# Side-chain replacements in a minibinder against a WGR domain-containing protein

The target was a WGR domain-containing protein, and the sequence used may represent a single domain of it.

Target sequence: MSIYPIKSRTITLDHRGGTKSYHLVLIEAANGNCVVINRWGKTGAFGEMKVETFDSPIKAQKAWDKKEREKTGKGYAQKGGTRERSVAETSELPKIVDAMTFNKMGASAVKHLDPFFDTSGMREADDPQYDEETGAKLDTARKADLSDAIEAKRIADAEKAARAYDDNDLYGRF

Its site combined a helical stretch, neighbouring loops and the exposed face of nearby strands. The binder was a 70-residue minibinder that met this surface with two helices.

Starting design: SPEKAQFEANQQIYKEDYMRYVEEAAAQGPGGMTEEKAASSTALFEEQQEEARQEDARERAEREAERRRQ

A model of the two together, with the target as the first chain:
């Protein structure tokens, strides 16, 4: 069973409003197993991420194409070129999907591409906290939301105002 | 430039997300990320952030050049 090379295709779509981006990554192992990663949020931030596995390049390409068309129809446009990369070993995946994406794609997705890779010490992928299409909260684990702007708990806006002895620390806000 | 400042502010948010992930992964105990793996991952992350800054700078320069041709 041939796993290598493992290839990737990556595009970034920026919304014409200038504040949000959508990233699509398709990863294909030579055995035909694929992973599609959707990652979205405020431009520049890591954002939310969803990882899907496929047992066929055709199915993976269809999912990738469908999402690309959906976002293009909603005012996103490709920023820069399509990046296509290839690696000879699974251990090199962070070089073609970036370090943060690799860390968060999850042990099961990596095992899907390469069943022989040692994934001990890897976590599983977290589910996104917000529905991509409705914006509805799916889970209560993340608190820096409500809007994208900011509110880690050290935070507190109106309530902190009741006993604010220091200025607010508002990195990433106006 | 305002575009550069916005990119760098957003990149700082990305870095903060990354550092939080590493801290959480390290806190998972023996099955989590080791200090050696965290250092290696961080070095790669920083290299990739620098590459993104360089790409952003090239893209800004290209947009400015396009505007001057109009």
């Amino acid at each position: 069973m041939s796993i290598y090379p493992i290839k990737s295709r990556t595009i970034t779509l920026d919304h014409r409003g200038g504040t949000k981006s959508y990233h699509l990554v398709l990863i294909e192992a030579a055995n035909g197993n694929c992973v599609v990663i959707n990652r979205w949020g405020k431009t520049g931030a890591f954002g939310e991420m969803k990882v899907e596995t496929f047992d066929s390049p055709i199915k993976a390409q269809k999912a990738w194409d469908k999402k690309e068309r959906e976002k293009t129809g909603k005012g996103y446009a490709q920023k820069g070129g399509t990046r296509e990369r290839s690696v000879a070993e699974t251990s090199e995946l962070p070089k073609i999907v970036d370090a943060m994406t690799f860390n968060k794609m999850g042990a099961s997705a990596v095992k899907h591409l390469d069943p022989f890779f040692d994934t001990s010490g890897m976590r599983e992928a977290d589910d996104p906290q917000y529905d991509e299409e409705t914006g509805a909260k799916l889970d209560t684990a993340r608190k820096a939301d409500l809007s994208d702007a900011i509110e880690a708990k050290r935070i507190a806006d109106a309530e902190k105002a009741a006993r604010a002895y220091d200025d607010n620390d508002l990195y990433g806000r106006f | 430039s305002p575009e550069k400042a916005q990119f760098e502010a957003n990149q700082q948010i990305y870095k903060e997300d990354y550092m939080r992930y590493v801290e959480e992964a390290a806190a998972q105990g023996p099955g989590g990320m080791t200090e050696e793996k965290a250092a290696s991952s961080t070095a790669l992350f920083e290299e990739q952030q620098e590459e993104a800054r360089q790409e952003d700078a090239r893209e800004r320069a290209e947009r400015e050049a396009e505007r001057r041709r109009q």

On the binder's first helix, N10, I13, Y14 and D17 lay along the target's T43 to F46 loop. Binder Y14, Y18 and Y21 gathered around target M100, and binder Q28 reached target R123. On the second helix, S41 hydrogen-bonded to target N103, L44 rested against target P94 and A99, Q48 hydrogen-bonded to the nearby target backbone, and E55 paired with target R83.

All structures and binding outcomes here were computed, and none was measured. Each step was made on the running best, initially the starting design.

## Step 1: Y14->V

The binder was modified through Y14->V, and its predicted affinity held steady. The tyrosine had touched target F46 and M100, whereas the shorter valine reached only F46. Elsewhere, some first-helix packing was lost, while salt bridges appeared from binder E24 to target R123 and from binder K37 to target D118. These changes may have offset one another. The starting design remained the running best.

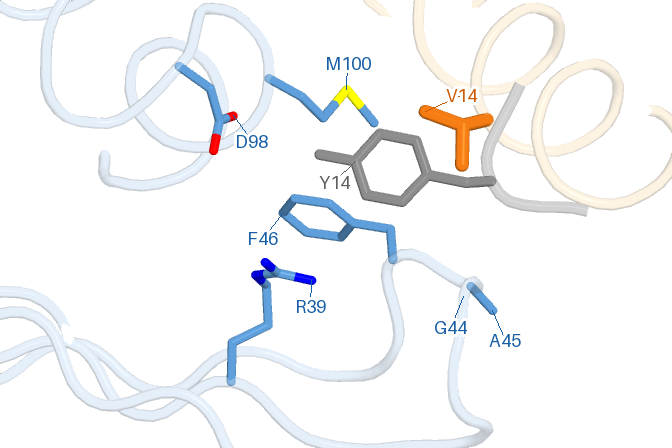
Y14->V beside target F46 and M100, with the old side chain in gray, the new one in orange and target residues in blue. Throughout, dashed lines are the polar contacts of just the one model drawn; the discussion ignores those that don't recur across predictions.

## Step 2: S41->Y

With the running best as the baseline, S41->Y lowered predicted affinity. The small serine on the second helix had hydrogen-bonded to target N103, and the tyrosine variant could not be placed reliably on the target. A bulky ring probably did not fit where a short hydroxyl side chain had. S41 was kept.

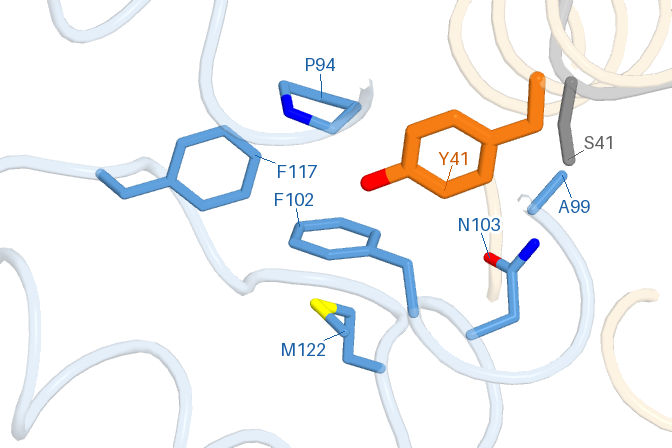
S41->Y with target A99, F102 and N103.

## Step 3: K37->W

The K37->W variant gained a great deal of predicted affinity. On the second helix, the lysine had only grazed target S120. The tryptophan settled against target F102, F117, G121 and M122 and hydrogen-bonded to target N103. An indole offers a broad nonpolar face and an NH donor, which likely suited this hydrophobic patch with its polar edge. Binder D17, A25 and M33 also picked up contacts with target M100, R123 and N103, respectively. This variant became the running best.

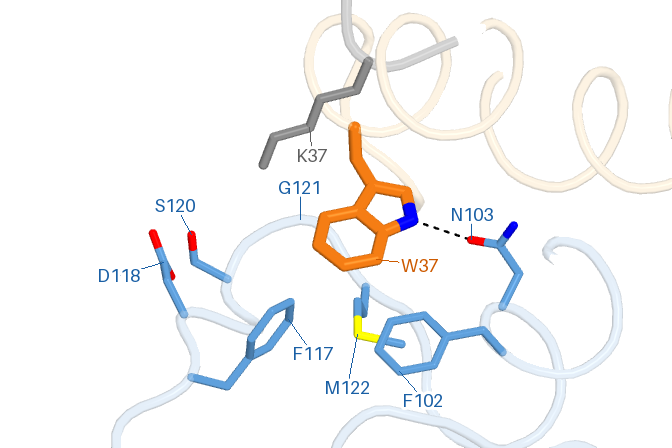
K37->W with target F102, N103, F117, S120, G121 and M122.

## Step 4: Q28->L

Checked in silico, Q28->L looked like a wash. In the running best, this first-helix glutamine hydrogen-bonded to target R123. Leucine instead lay against target R123, L146 and A149, apparently trading a polar interaction for nonpolar contact of similar worth. The replacement was not carried forward.

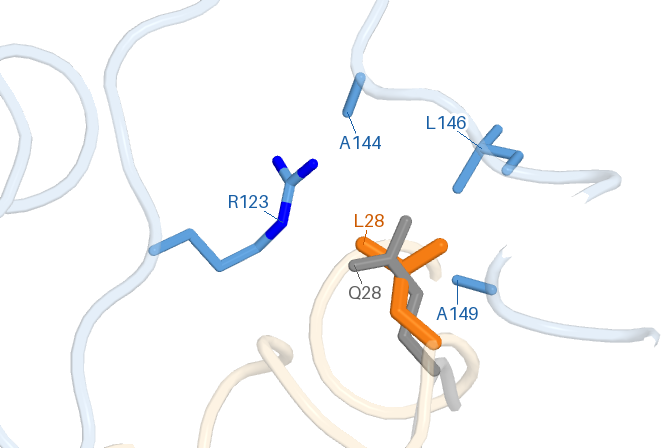
Q28->L near target R123, L146 and A149, with the old binder overlaid on the new pose.

## Step 5: N10->Y and Y18->R

The first helix was altered through N10->Y and Y18->R, and predicted affinity fell sharply. Binder N10 had sat against target G44, and binder Y18 against target M100. No dependable pose emerged for the variant. Tyrosine may have crowded the target loop, or arginine may have been a poor partner for methionine, but neither replacement was tried alone. Both were dropped.

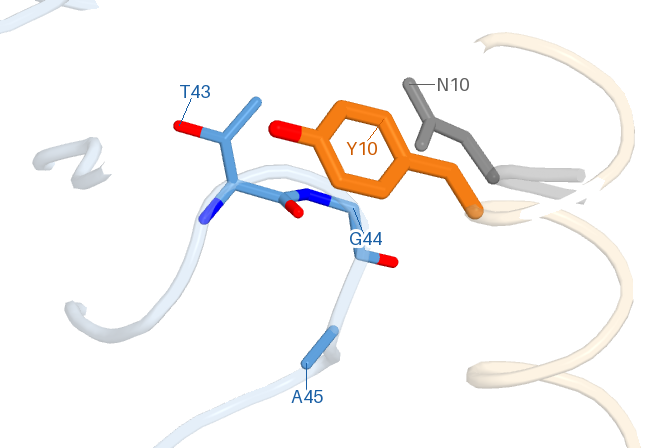
N10->Y near target T43, G44 and A45, with the variant overlaid on the earlier pose.

## Step 6: Y14->L and W37->K

Relative to the running best, Y14->L with W37->K greatly lowered modelled affinity. Binder L14 kept the tyrosine's contact with target F46 and also reached M100. The lysine, however, found no lasting partner in place of the tryptophan's patch around target F102 and F117. The pose shifted, and binder A25 and Q28 lost touch with target R123. Since W37->K reversed step 3, it probably accounted for most of the loss. Neither replacement was kept.

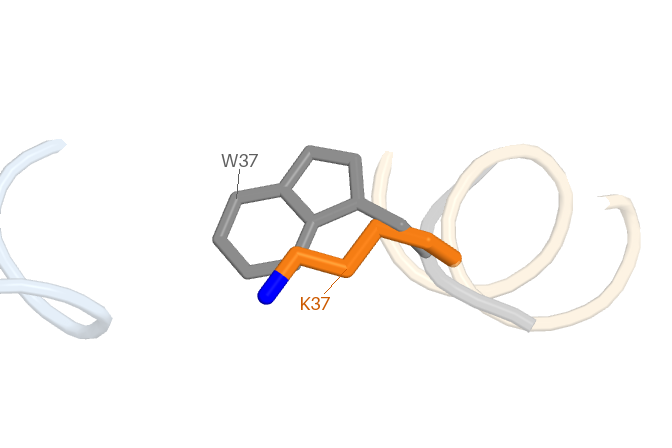
W37->K with the old binder overlaid on the new pose and no target residue near enough to draw.

## Step 7: D17->F and Y21->D

The variant carrying D17->F and Y21->D lost predicted affinity heavily. Binder D17 had hydrogen-bonded to the backbone of target F46 and touched both F46 and M100. One helical turn along, binder Y21 had lain against target M100 and K104. Exchanging the acidic and aromatic character of these positions left no trustworthy pose, and the blame could not be divided between them. The running best was unchanged.

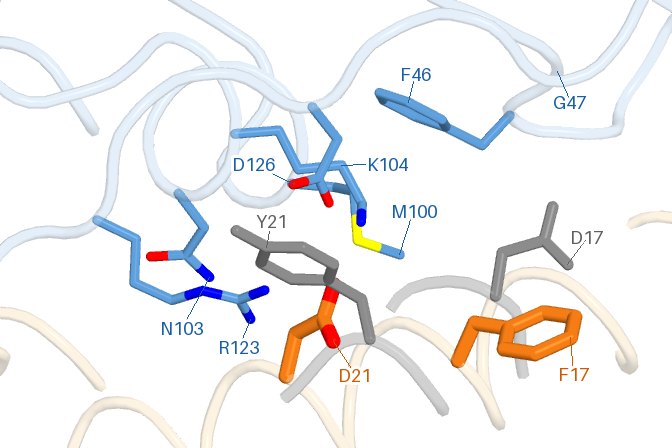
D17->F and Y21->D with target F46, M100, N103 and K104.

## Step 8: D17->S

In silico, D17->S looked like a downgrade. Serine only brushed target F46 and M100, and the aspartate's hydrogen bond to the F46 backbone disappeared. Although polar, serine was probably too short to stand in for a carboxylate accepting a bond from a backbone NH. D17 stayed.

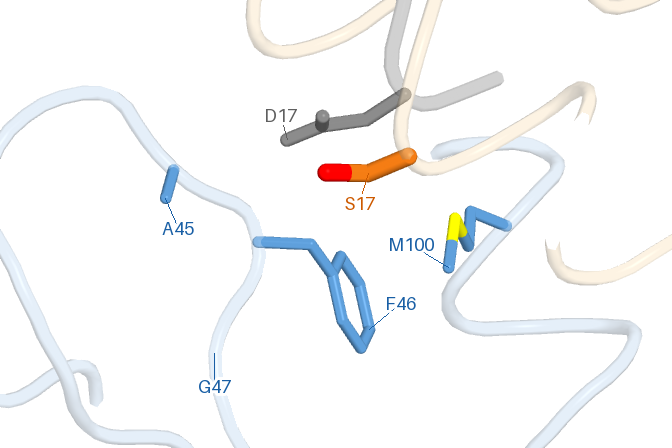
D17->S with target A45, F46, G47 and M100.

## Step 9: Y21->V

With the binder modified through Y21->V, computed affinity dropped steeply. The tyrosine had spanned target M100 and K104, while the valine variant had no convincing placement. Valine is hydrophobic but short and branched, so the loss suggested that this position needed the reach and flat surface of the ring. The replacement was set aside.

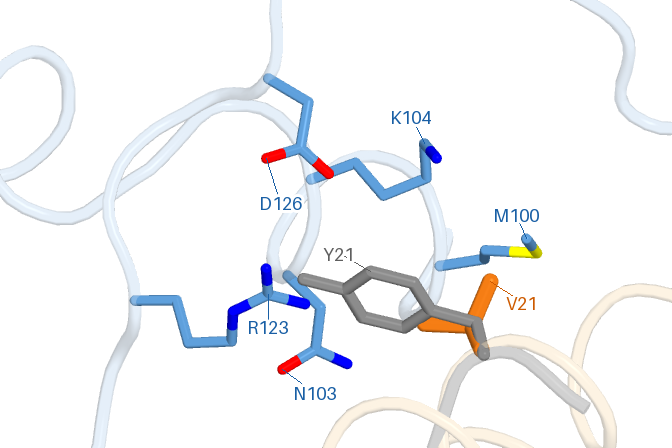
Y21->V near target M100, N103 and K104, with the variant overlaid on the earlier pose.

## Step 10: Y21->E

Against the running best, Y21->E lowered predicted affinity by a wide margin. Glutamate still touched target M100 and formed a salt bridge with target R123, but gave up K104. The binder shifted, its F7 and N10 making new contacts around target T43 while its I13 left target A45 and its D17 left target F46. The new charge pair apparently could not make up for the missing ring and the disturbed loop contacts. Y21 was retained.

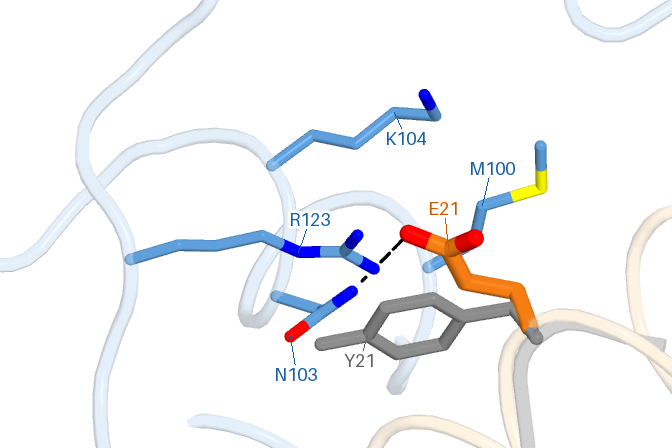
Y21->E near target M100, K104 and R123, with the old binder overlaid on the new pose.

## Step 11: N10->T and D17->V

The variant with N10->T and D17->V suffered a large loss of predicted affinity. Binder N10 had touched target G44 and binder D17 had held the target F46 backbone, but the new pose was too uncertain to assign contacts. Valine's side chain cannot hydrogen-bond, and both new residues are beta-branched, which tends to disfavor a helix. Either effect could have contributed. Neither replacement was carried forward.

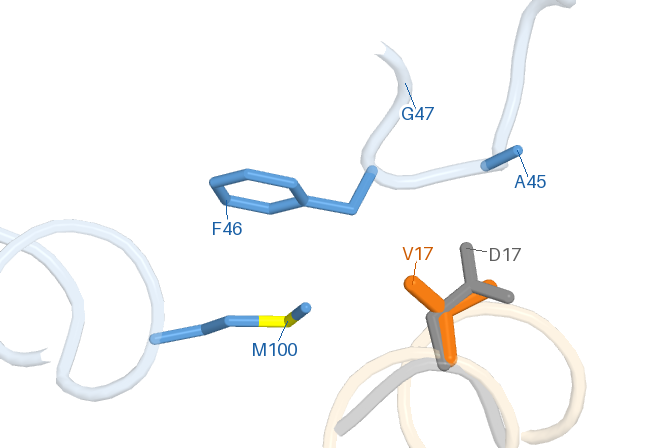
D17->V near target F46 and M100, with the variant overlaid on the earlier pose.

## Step 12: A25->M

Checked computationally, A25->M looked like an upgrade. The local contacts did not explain why: the first-helix alanine had rested against target R123, and methionine only skimmed it. Elsewhere, binder I13 gained contact with target G44, while binder Y14 formed a backbone-to-backbone hydrogen bond with G44 and touched target M100. Other contacts lapsed, including binder D17 with target M100 and binder M33 with target N103. The benefit may have been indirect. The variant, carrying M25 and W37, became the running best.

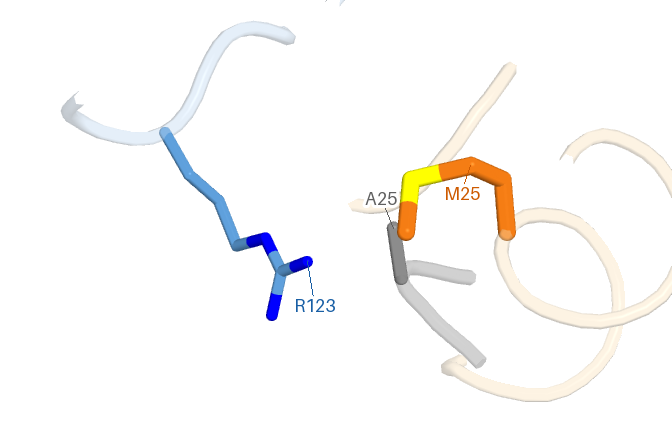
A25->M beside target R123.

## Step 13: D17->Y

The binder was changed through D17->Y, and its expected affinity fell a long way. The aspartate had touched target F46 and bonded to its backbone, whereas the tyrosine variant gave no reliable pose. Together with the serine result, this suggested that the target loop preferred a compact carboxylate to either a smaller or a much larger side chain. D17 was again kept.

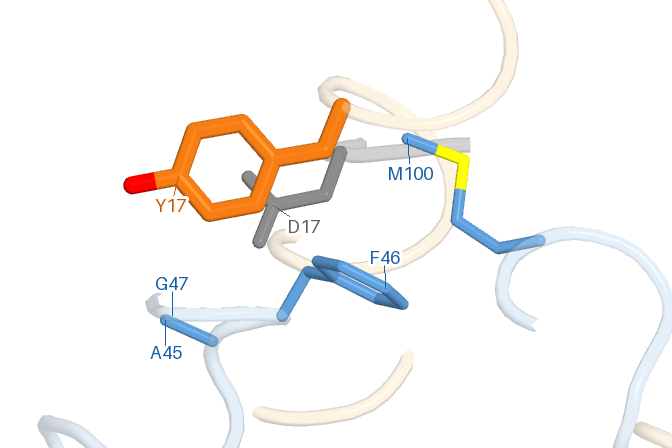
D17->Y with target A45, F46, G47 and M100.

## Step 14: L44->G

Compared with the running best, L44->G severely reduced predicted affinity. This second-helix leucine had nestled against target P94, K95 and A99, and without it the binder's position was uncertain. Glycine removes the nonpolar side chain and also makes a helix more flexible, so both packing and helix stability may have suffered. The replacement was dropped.

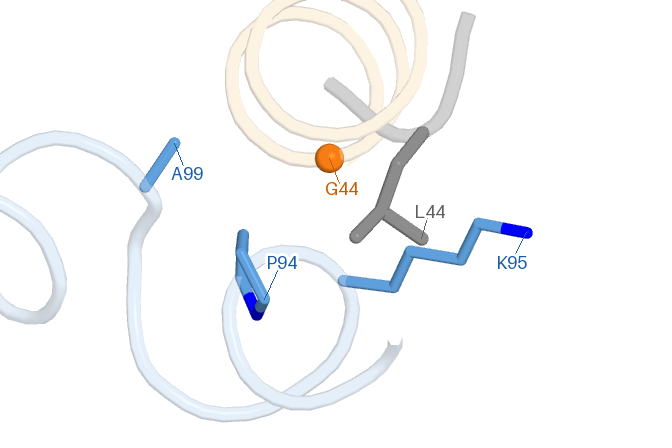
L44->G with target P94, K95 and A99.

## Step 15: A26->L and Q48->N

The variant combining A26->L and Q48->N gained predicted affinity. Binder position 26, on the first helix, made no consistent target contact as either residue. On the second helix, Q48 had hydrogen-bonded to the backbone of target V97 and A99 and touched D98. The shorter asparagine kept the A99 bond and the D98 contact.

Elsewhere, binder Y21 gained a hydrogen bond to the target N103 backbone, and binder D17 and M25 closed onto target M100 and R123, respectively. Binder Y14, W37 and L44 each lost some packing. A subtle resettling may have helped, but neither replacement could be credited alone. Both entered the running best.

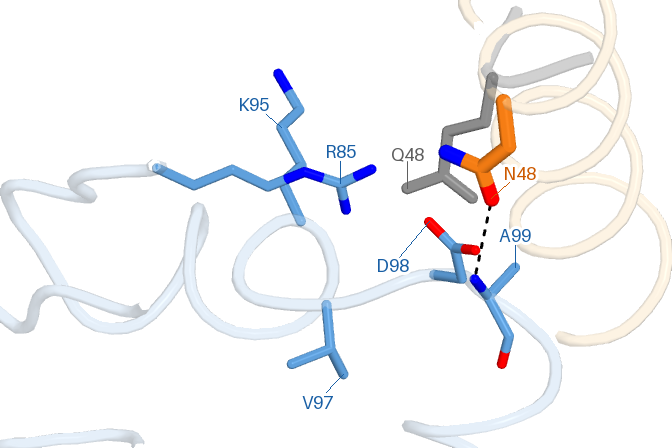
Q48->N with target V97, D98 and A99.

## Step 16: W37->Q

Evaluated in silico, W37->Q looked like a downgrade. Glutamine hydrogen-bonded to the backbone and side chain of target S120, giving up the tryptophan's contacts with target F102, N103, F117 and M122. The pose moved, and contacts with target G44 and G81 were lost. As with lysine, a flexible polar side chain seemed unable to substitute for a ring covering the hydrophobic patch. W37 stayed.

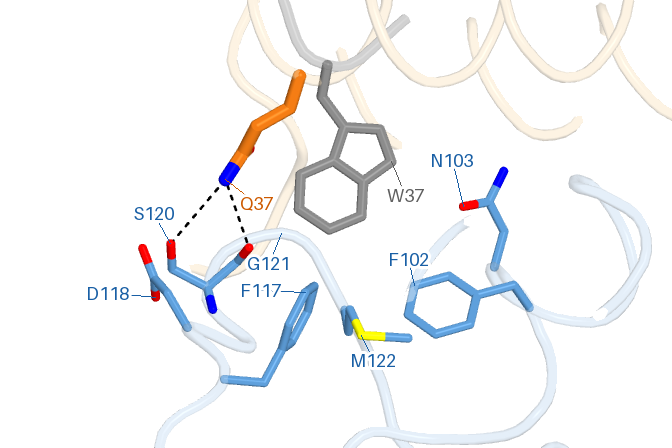
W37->Q with target F102, N103, F117, S120 and M122.

## Step 17: Q28->E

The binder was modified through Q28->E, and its predicted affinity stayed about level. The hydrogen bond to target R123 became a salt bridge, while binder E59 lost its bond to the target G81 backbone. Glutamine, leucine and glutamate had fared similarly here, suggesting a tolerant position where a charge pair added little. Q28 was retained.

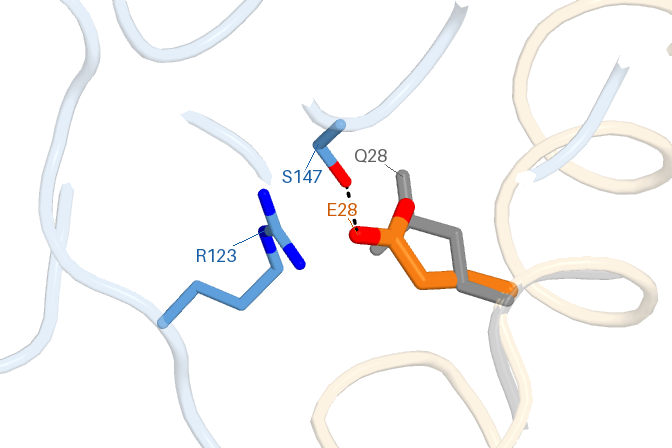
Q28->E near target R123 and S147, with the old binder overlaid on the new pose.

## The final design: A25->M, A26->L, K37->W and Q48->N

The best design overall came from step 15. It ranked far above the starting design in predicted binding, and its interface was modelled with confidence.

Final design: SPEKAQFEANQQIYKEDYMRYVEEMLAQGPGGMTEEWAASSTALFEENQEEARQEDARERAEREAERRRQ

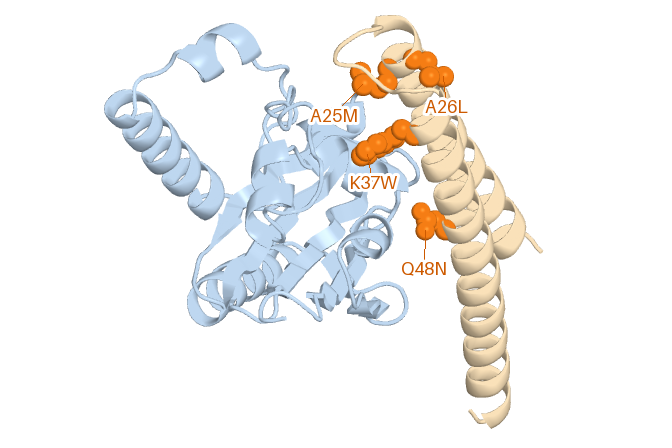
The whole final complex, with the target in pale blue, the binder in pale orange and side chains that differ from the start as orange spheres.

## What the predictions favored

On the binder's second helix, the predictions favored tryptophan at 37, covering target F102, F117 and M122 while hydrogen-bonding to N103. They also preferred a small serine at 41 beside target N103, and a hydrophobic leucine at 44 against target P94 and K95. On the first helix, they favored aspartate at 17 for the target F46 backbone and tyrosine at 21 across target M100, N103 and K104.

Binder M25 and the pairing of L26 with N48 were also favored, for less certain reasons. Binder positions 14 and 28 tolerated the single replacements tried. Binder E51 and E55 formed salt bridges with target R85 and R83 in the final model but were never varied, and binder N10 and Y18 were changed only alongside other replacements.

The predictions argued against lysine or glutamine at binder position 37, a bulky ring at 41, glycine at 44, any of the tested substitutes for D17, and short or acidic side chains at 21. At both 21 and 37, a new salt bridge or hydrogen bond was predicted to be a poor exchange for a well-seated aromatic ring.